# Mutating a minibinder against a phage tail assembly chaperone

The target is a phage tail assembly chaperone from Zooshikellaceae, possibly one domain of it.

Target sequence: MKFKIINYHRNTGSLDIELENGFKINIGLDSLIDEDNPTEQALIKAISRSLPEDAYFNRNIPEAPVISTMLNKLYNPVVTEDHSEISTWDIIRGHRNNLLRATDWTQMHDNKLSEELRKAWSSYRQKLRDIPQTNNEPQEVTWPIPPDTEGLDI

Starting binder: QNYPRYYATFNARIKGRLLLIYVERPPGEDRLRLNIMDLERGRYVEIFDVTFEEAKEYVRLFKSLQ

Structure prediction before any mutation:
Amino acid sequence: MKFKIINYHRNTGSLDIELENGFKINIGLDSLIDEDNPTEQALIKAISRSLPEDAYFNRNIPEAPVISTMLNKLYNPVVTEDHSEISTWDIIRGHRNNLLRATDWTQMHDNKLSEELRKAWSSYRQKLRDIPQTNNEPQEVTWPIPPDTEGLDI
Amino acid sequence: QNYPRYYATFNARIKGRLLLIYVERPPGEDRLRLNIMDLERGRYVEIFDVTFEEAKEYVRLFKSLQ
Repeated sequence: MKFKIINYHRNTGSLDIELENGFKINIGLDSLIDEDNPTEQALIKAISRSLPEDAYFNRNIPEAPVISTMLNKLYNPVVTEDHSEISTWDIIRGHRNNLLRATDWTQMHDNKLSEELRKAWSSYRQKLRDIPQTNNEPQEVTWPIPPDTEGLDI
Repeated sequence: QNYPRYYATFNARIKGRLLLIYVERPPGEDRLRLNIMDLERGRYVEIFDVTFEEAKEYVRLFKSLQ
């Protein structure tokens, strides 16, 4: 796959790379090379091996503004190192709970929703609550569509 | 408390990885954010800002890759 290096972030030691389909990715030098002052050919080889084989990972340069708030903070994580032991269902339930919290306003009696929209939101929220009971396997989960997507069809 | 506005949520198995993909608008922000999480590893693969039109294209792309 053809690529172009469009930025070098010296403060993070990372590269912004544009792929021939217009997608942009960011790659850290510490994941590419183990030595200082690599040759151009060494970088080309390392970058080429690190490019995604699948176009779906070819995306705009990732920006994570939250990392700016995390700079120079000392972390002492108490989480277990083996994230494969965190149940996939725990993650699905966590996101389901986020969707419920983000829509609690639709259930308050002083909202401005029509009776039909209020009923649609209640139905959506019930489908969310039922996700763990109605699916045997995580890969079977079909997330309900919220009543108002503002034109973002899924 | 202000919560994100969620626009799309779906699971997709792409190249053998089970992904949770969702589009949100963070509270007080004018931009959308595309989130891709590896459900089996419990880690975000990518989080990046998108326009509404870009979000439509990414959602269509990821659904087509299943």

Every structure and outcome here comes from computed predictions of the interface, and none from measurement.

## 1. With lysine in place of the binder's Tyr44, is binding tightened or loosened?

Loosened, the prediction suggests. Neither side chain makes steady target contact from this fourth-strand position. The binder shifts and its Arg5 gains a salt bridge to target Glu150, so the contacts don't explain the loss.

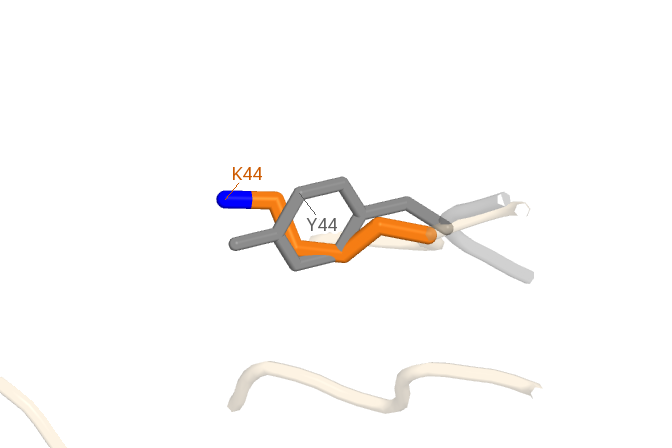
Lysine (orange) in place of Tyr44 (gray), with no target residue, otherwise blue, near enough to draw. Dashes in these pictures mark polar contacts in a single prediction; the description keeps to bonds found in a majority of the models.

## 2. Would threonine in place of Glu46 change binding?

Yes, the mutant is predicted to bind more weakly. Glu46, on the fourth strand, forms a salt bridge with target Arg59, whereas threonine only grazes target Asn26. Losing the charge pair is a plausible cause.

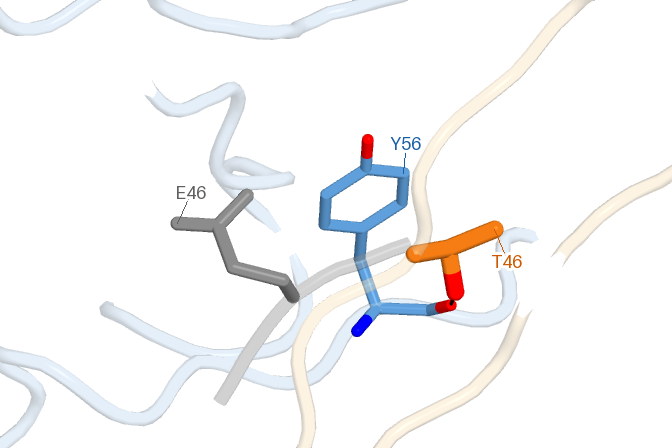
Threonine in place of Glu46, with target Tyr56.

## 3. Do glutamate in place of Asn11 and valine in place of Phe62 reduce binding?

Yes, predicted binding falls sharply, and no reliable pose emerges. First-strand Asn11 hydrogen-bonds to the target's Pro138 backbone and Trp143, and glutamate lacks its hydrogen-bond donor. Phe62 has no steady target contact, but changing the binder's helix could also matter.

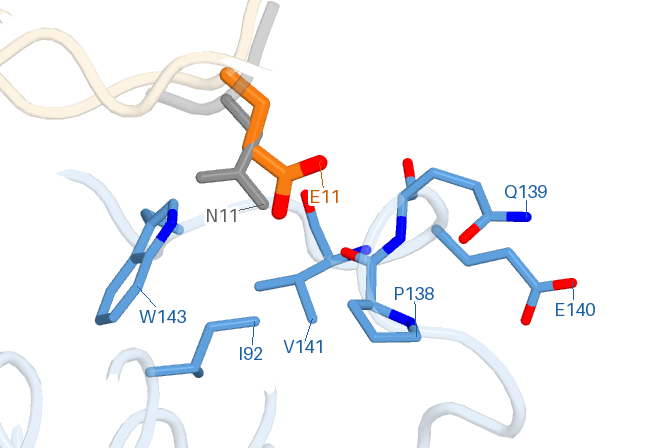
Glutamate in place of Asn11, near target Pro138, Glu140 and Trp143.

## 4. Would a mutant with tryptophan in place of Asn11 and methionine in place of Leu65 beat the parent sequence?

Probably not; it is predicted to fall far short, with its placement uncertain. Tryptophan may be too bulky for Asn11's site beside target Pro138 and Trp143. Helical Leu65 makes no lasting contact, though its mutation cannot be ruled out.

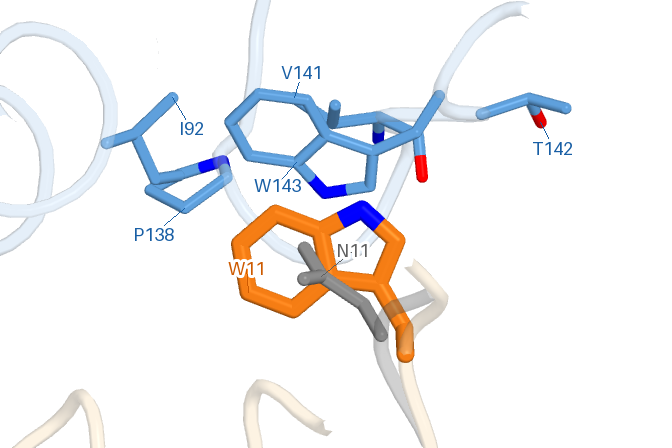
Tryptophan in place of Asn11, near target Pro138, Val141 and Trp143.

## 5. Is binding better or worse with phenylalanine in place of Glu40 and lysine in place of Arg43?

Far worse in the prediction, which finds no convincing pose. Loop residue Glu40 only brushes target His83, Ser84 and Thr88, and fourth-strand Arg43 has no steady partner. Such light contacts leave the drop unexplained.

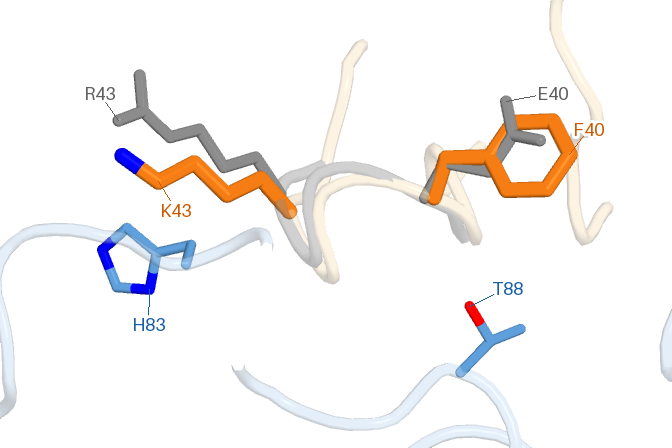
Phenylalanine in place of Glu40 and lysine in place of Arg43, with target His83 and Thr88.

## 6. With glutamine in place of Leu39 and tyrosine in place of Glu40, does binding tighten or loosen?

It is predicted to loosen greatly, leaving no dependable pose. Loop residue Leu39 nestles against target Thr88, Ile91 and Ile92, and its backbone hydrogen-bonds to that threonine. Polar glutamine probably suits this greasy patch poorly, although Glu40 again becomes aromatic and may share the blame.

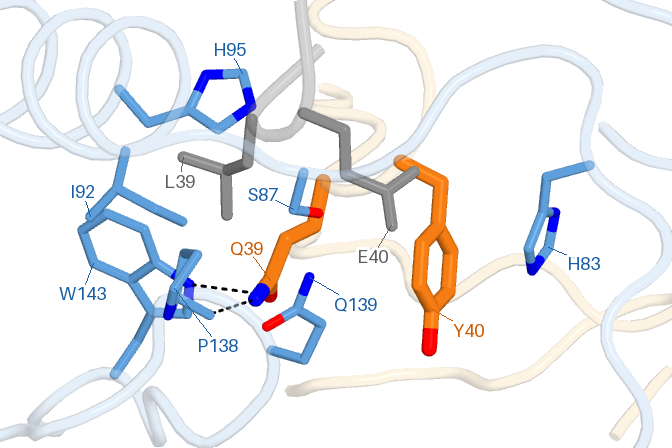
Glutamine in place of Leu39 and tyrosine in place of Glu40, with target His83, Ser87 and Ile92.

## 7. Would glutamine in place of Asn11, lysine in place of Gly42 and aspartate in place of Phe48 alter binding?

Yes, predicted binding is stronger, and this mutant becomes the parent sequence. Gln11 keeps the hydrogen bonds to target Pro138 and Trp143, and its longer side chain adds packing against target Val141 and Trp143. On the fourth strand, where glycine merely grazed target Ile91, Lys42 lies against target His83, Ser87 and Ile91.

Asp48 gives up phenylalanine's contact with target Arg59, and binder Arg5 loses a hydrogen bond to target Asp148. The added packing may outweigh these losses, but no single mutation can be credited.

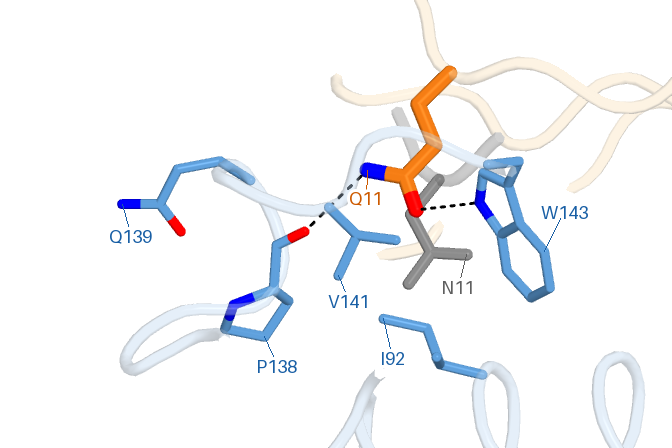
Glutamine in place of Asn11, with target Pro138, Val141 and Trp143.

## 8. Do arginine in place of Val23, glutamine in place of Tyr58 and phenylalanine in place of Leu61 reduce binding?

Yes, severely in the prediction, with no clear pose. Second-strand Val23 rests on target Leu152, a hydrophobic contact that arginine may spoil. In the helix, Tyr58 skims target Phe57 and Leu61 has no steady partner, yet either mutation could contribute.

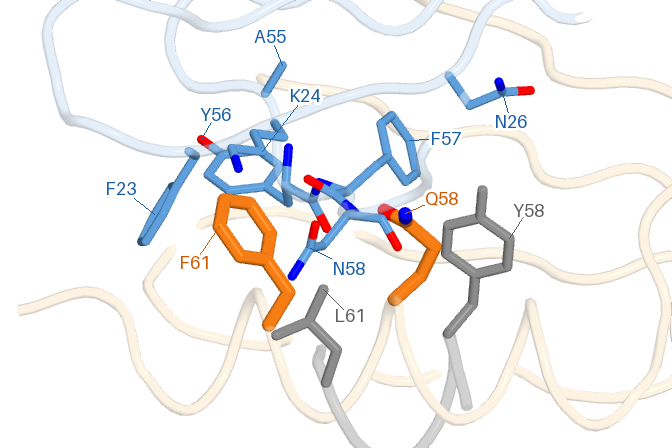
Glutamine in place of Tyr58 and phenylalanine in place of Leu61, near target Phe23, Tyr56 and Phe57.

## 9. If built, would a mutant with leucine in place of Tyr7 beat the parent sequence?

Most likely, by the prediction, and it becomes the new parent sequence. First-strand Leu7 keeps tyrosine's contact with target Glu150 but not Leu152. As the binder shifts, its Arg25 gains a salt bridge to target Glu150 and its Phe52 meets target Gly151, while its Arg43 leaves target Val79. The smaller side chain may let the target's tail settle better.

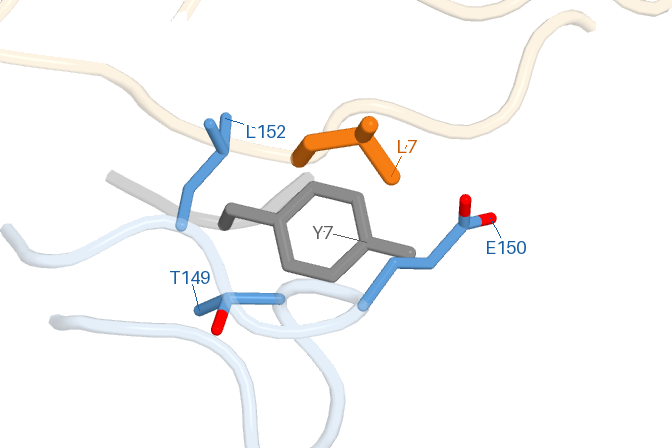
Leucine in place of Tyr7, with target Thr149, Glu150 and Leu152.

## 10. Would a mutant with tryptophan in place of Tyr6 and valine in place of Leu7 bind more or less strongly than the parent sequence?

Less strongly, as modelled. These neighbors roughly trade partners: position 6 leaves target His95, Asn98, Leu99 and Ala102 for Glu150 and Leu152, while position 7 moves from target Glu150 to Leu99. Binder Tyr3 also loses its packing, suggesting a poorer seat on the target helix.

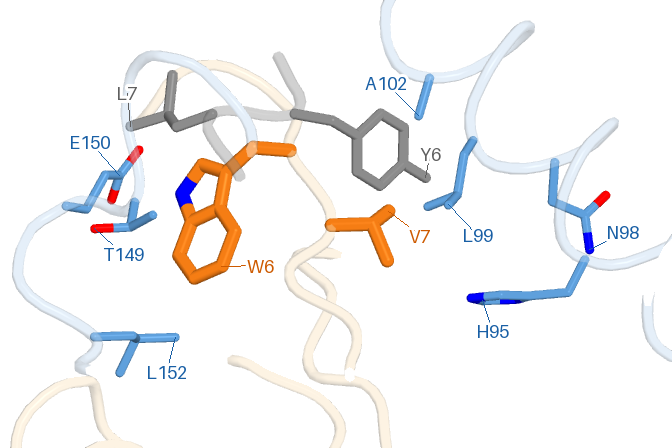
Tryptophan in place of Tyr6 and valine in place of Leu7, with target Leu99, Glu150 and Leu152.

## 11. With glutamate in place of Arg17, methionine in place of Lys42 and glutamine in place of Arg43, is binding tightened or loosened?

Much loosened, by the look of the prediction. Met42 retains lysine's contacts with target Ser87 and Ile91, and positions 17 and 43 touch little or nothing either way. The damage may be indirect: binder Tyr44 gains a backbone hydrogen bond to target Val78, but binder Tyr3 and Leu7 lose their packing.

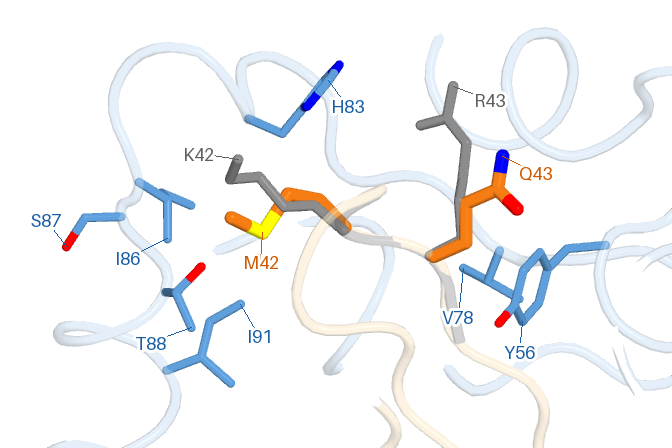
Methionine in place of Lys42 and glutamine in place of Arg43, with target Val78, Ser87 and Ile91.

## 12. Would glutamate in place of Leu20 and phenylalanine in place of Tyr58 change binding?

Yes, it is expected to be far weaker, with no trustworthy pose. Second-strand Leu20 sits against target His95 and Trp143, where burying a charge is probably costly. Tyr58, touching target Val66, loses only a hydroxyl, though the effects aren't separated.

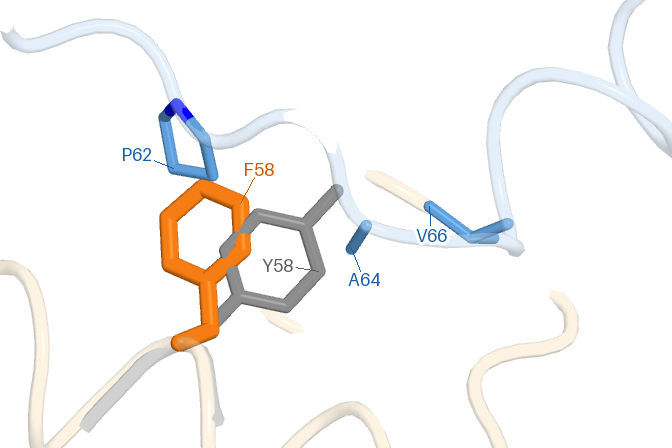
Phenylalanine in place of Tyr58, near target Pro62, Ala64 and Val66.

## 13. Do proline in place of Tyr6, glutamate in place of Lys15 and valine in place of Arg43 reduce binding?

No, predicted binding holds, and the parent sequence stays. Pro6 keeps target Leu99 and Ala102, exchanging His95 and Asn98 for Thr103. Loop position 15 moves from target Tyr56 to Ala64, Val43 finds target Leu71, and binder Ile47 reaches target Phe23. Gains and losses may cancel.

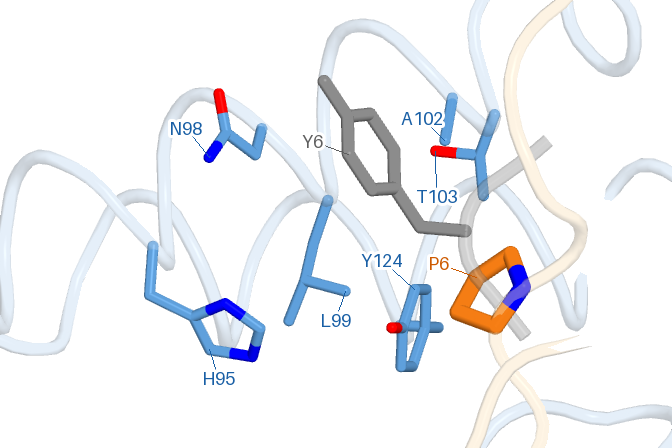
Proline in place of Tyr6, with target Leu99, Ala102 and Thr103.

## 14. Would a mutant with methionine in place of Tyr3 outdo the parent sequence?

Probably not; its computed binding falls short. Loop residue Tyr3 leans on target Arg101 and Ala102, whereas methionine only brushes target Glu150. Binder Leu7, Ala8 and Phe52 also lose contacts with the target's tail, so the ring may help orient the binder.

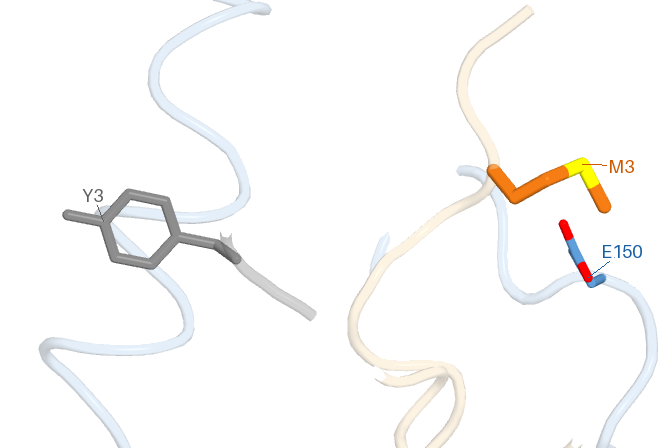
Methionine in place of Tyr3, with target Glu150.

## 15. Is binding better or worse with leucine in place of Ala8 and valine in place of Phe52?

Better, the prediction says, and both mutations enter the parent sequence. First-strand Leu8 reaches target Leu152 and Asp153, where alanine touched target Ile154. In the helix, Val52 surrenders most of phenylalanine's packing along target Glu150 to Leu152. Binder Arg5 gains a salt bridge to target Asp148, and binder Lys56 meets target Gly151. Moving bulk from helix to strand may fit the tail better, though neither mutation is tested alone.

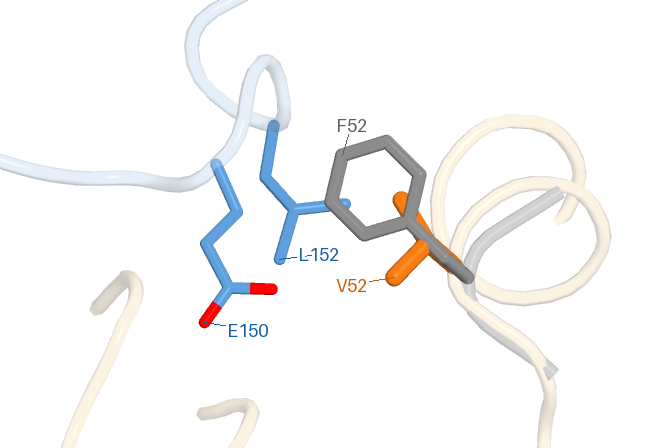
Valine in place of Phe52, with target Glu150 and Leu152.

## 16. With leucine in place of Tyr6 and tyrosine in place of Arg25, does binding tighten or loosen?

It loosens greatly in the prediction. Leu6 keeps target Leu99 but trades His95, Asn98 and Ala102 for Thr103 and Pro146. Second-strand Tyr25 cannot replace arginine's salt bridge to target Glu150. Since a mutant carrying Pro6 holds level, the lost bridge is a reasonable but unproven suspect.

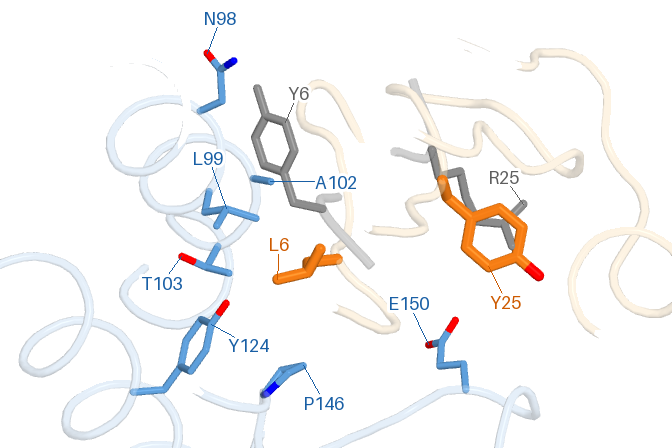
Leucine in place of Tyr6 and tyrosine in place of Arg25, with target Leu99, Pro146 and Glu150.

## 17. Would glutamate in place of Leu18 make any difference?

Yes, modelled binding is far weaker, and no pose is reliable. Second-strand Leu18 presses against target Gln139. A carboxylate presumably substitutes poorly for that nonpolar surface.

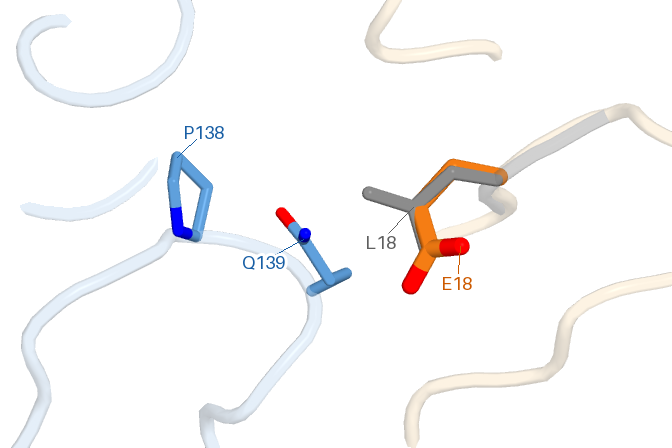
Glutamate in place of Leu18, near target Pro138 and Gln139.

## 18. Do lysine in place of Arg17 and arginine in place of Glu40 reduce binding?

No, it is predicted to hold, and the parent sequence is kept. Second-strand Arg17 now has a salt bridge to target Asp54, which lysine loses, so that bridge seems dispensable. Position 40 has no steady contact with either charge.

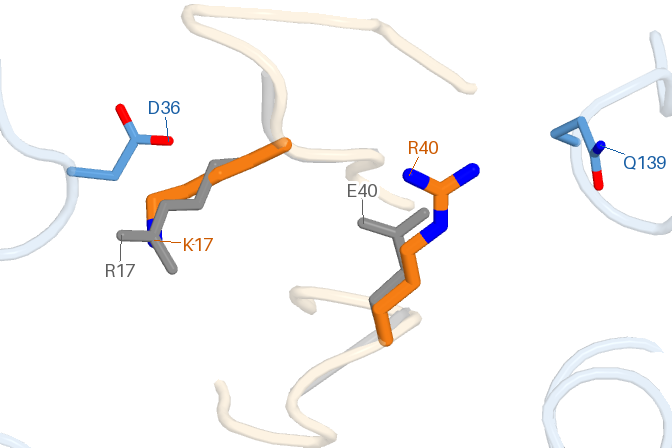
Lysine in place of Arg17 and arginine in place of Glu40, with target Asp36 and Gln139.

## 19. If built, would a mutant with tyrosine in place of Leu19 beat the parent sequence?

Probably not; it is predicted to fall far short, without a credible pose. Second-strand Leu19 has no steady target contact to explain this, though a larger ring might disturb the binder's fold.

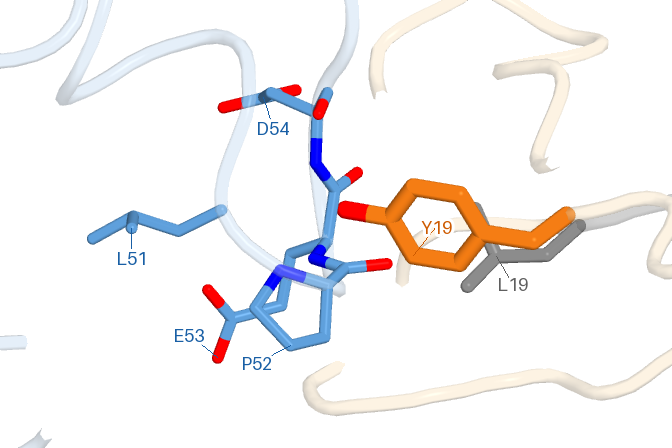
Tyrosine in place of Leu19, near target Leu51, Pro52, Glu53 and Asp54.

## What the target wants from a binder

The best design is mutant 15, with a confident modelled interface and far better predicted binding than the start. It carries Leu7, Leu8, Gln11, Lys42, Asp48 and Val52.

Final binder: QNYPRYLLTFQARIKGRLLLIYVERPPGEDRLRLNIMDLERKRYVEIDDVTVEEAKEYVRLFKSLQ

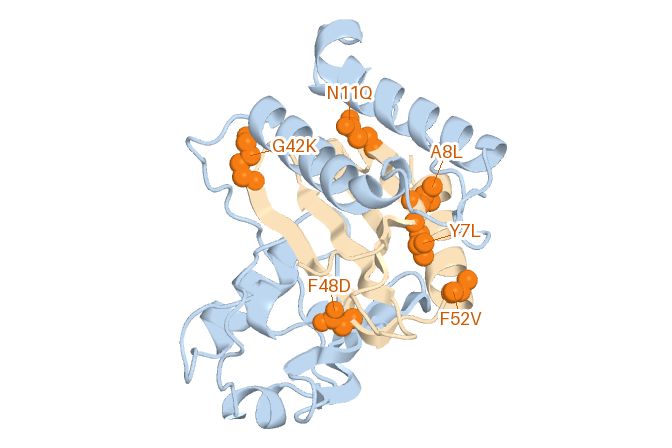
The final complex, with the target pale blue, the binder pale orange and mutated side chains as orange spheres.

The predictions favor uncharged side chains around the target's His95, Trp143 and Pro138 to Val141: hydrogen bonds from binder Thr9 and an amide at position 11, flanked by leucines at 18 and 20. Binder Met37, Leu39 and Lys42 cover target Ile91, while binder Tyr3 and the seemingly more tolerant position 6 meet the helix near target Ala102.

Along the target's tail, they favor leucines at binder positions 7 and 8, the latter paired with valine at 52, and arginines at 5 and 25 opposite target Asp148 and Glu150.

They disfavor glutamate at binder position 18, methionine at 3 and tyrosine at 19. Combined mutations also warn, less directly, against charge or great bulk at 11, charge at 20 or 23, a polar residue at 39 and aromatic rings at 40.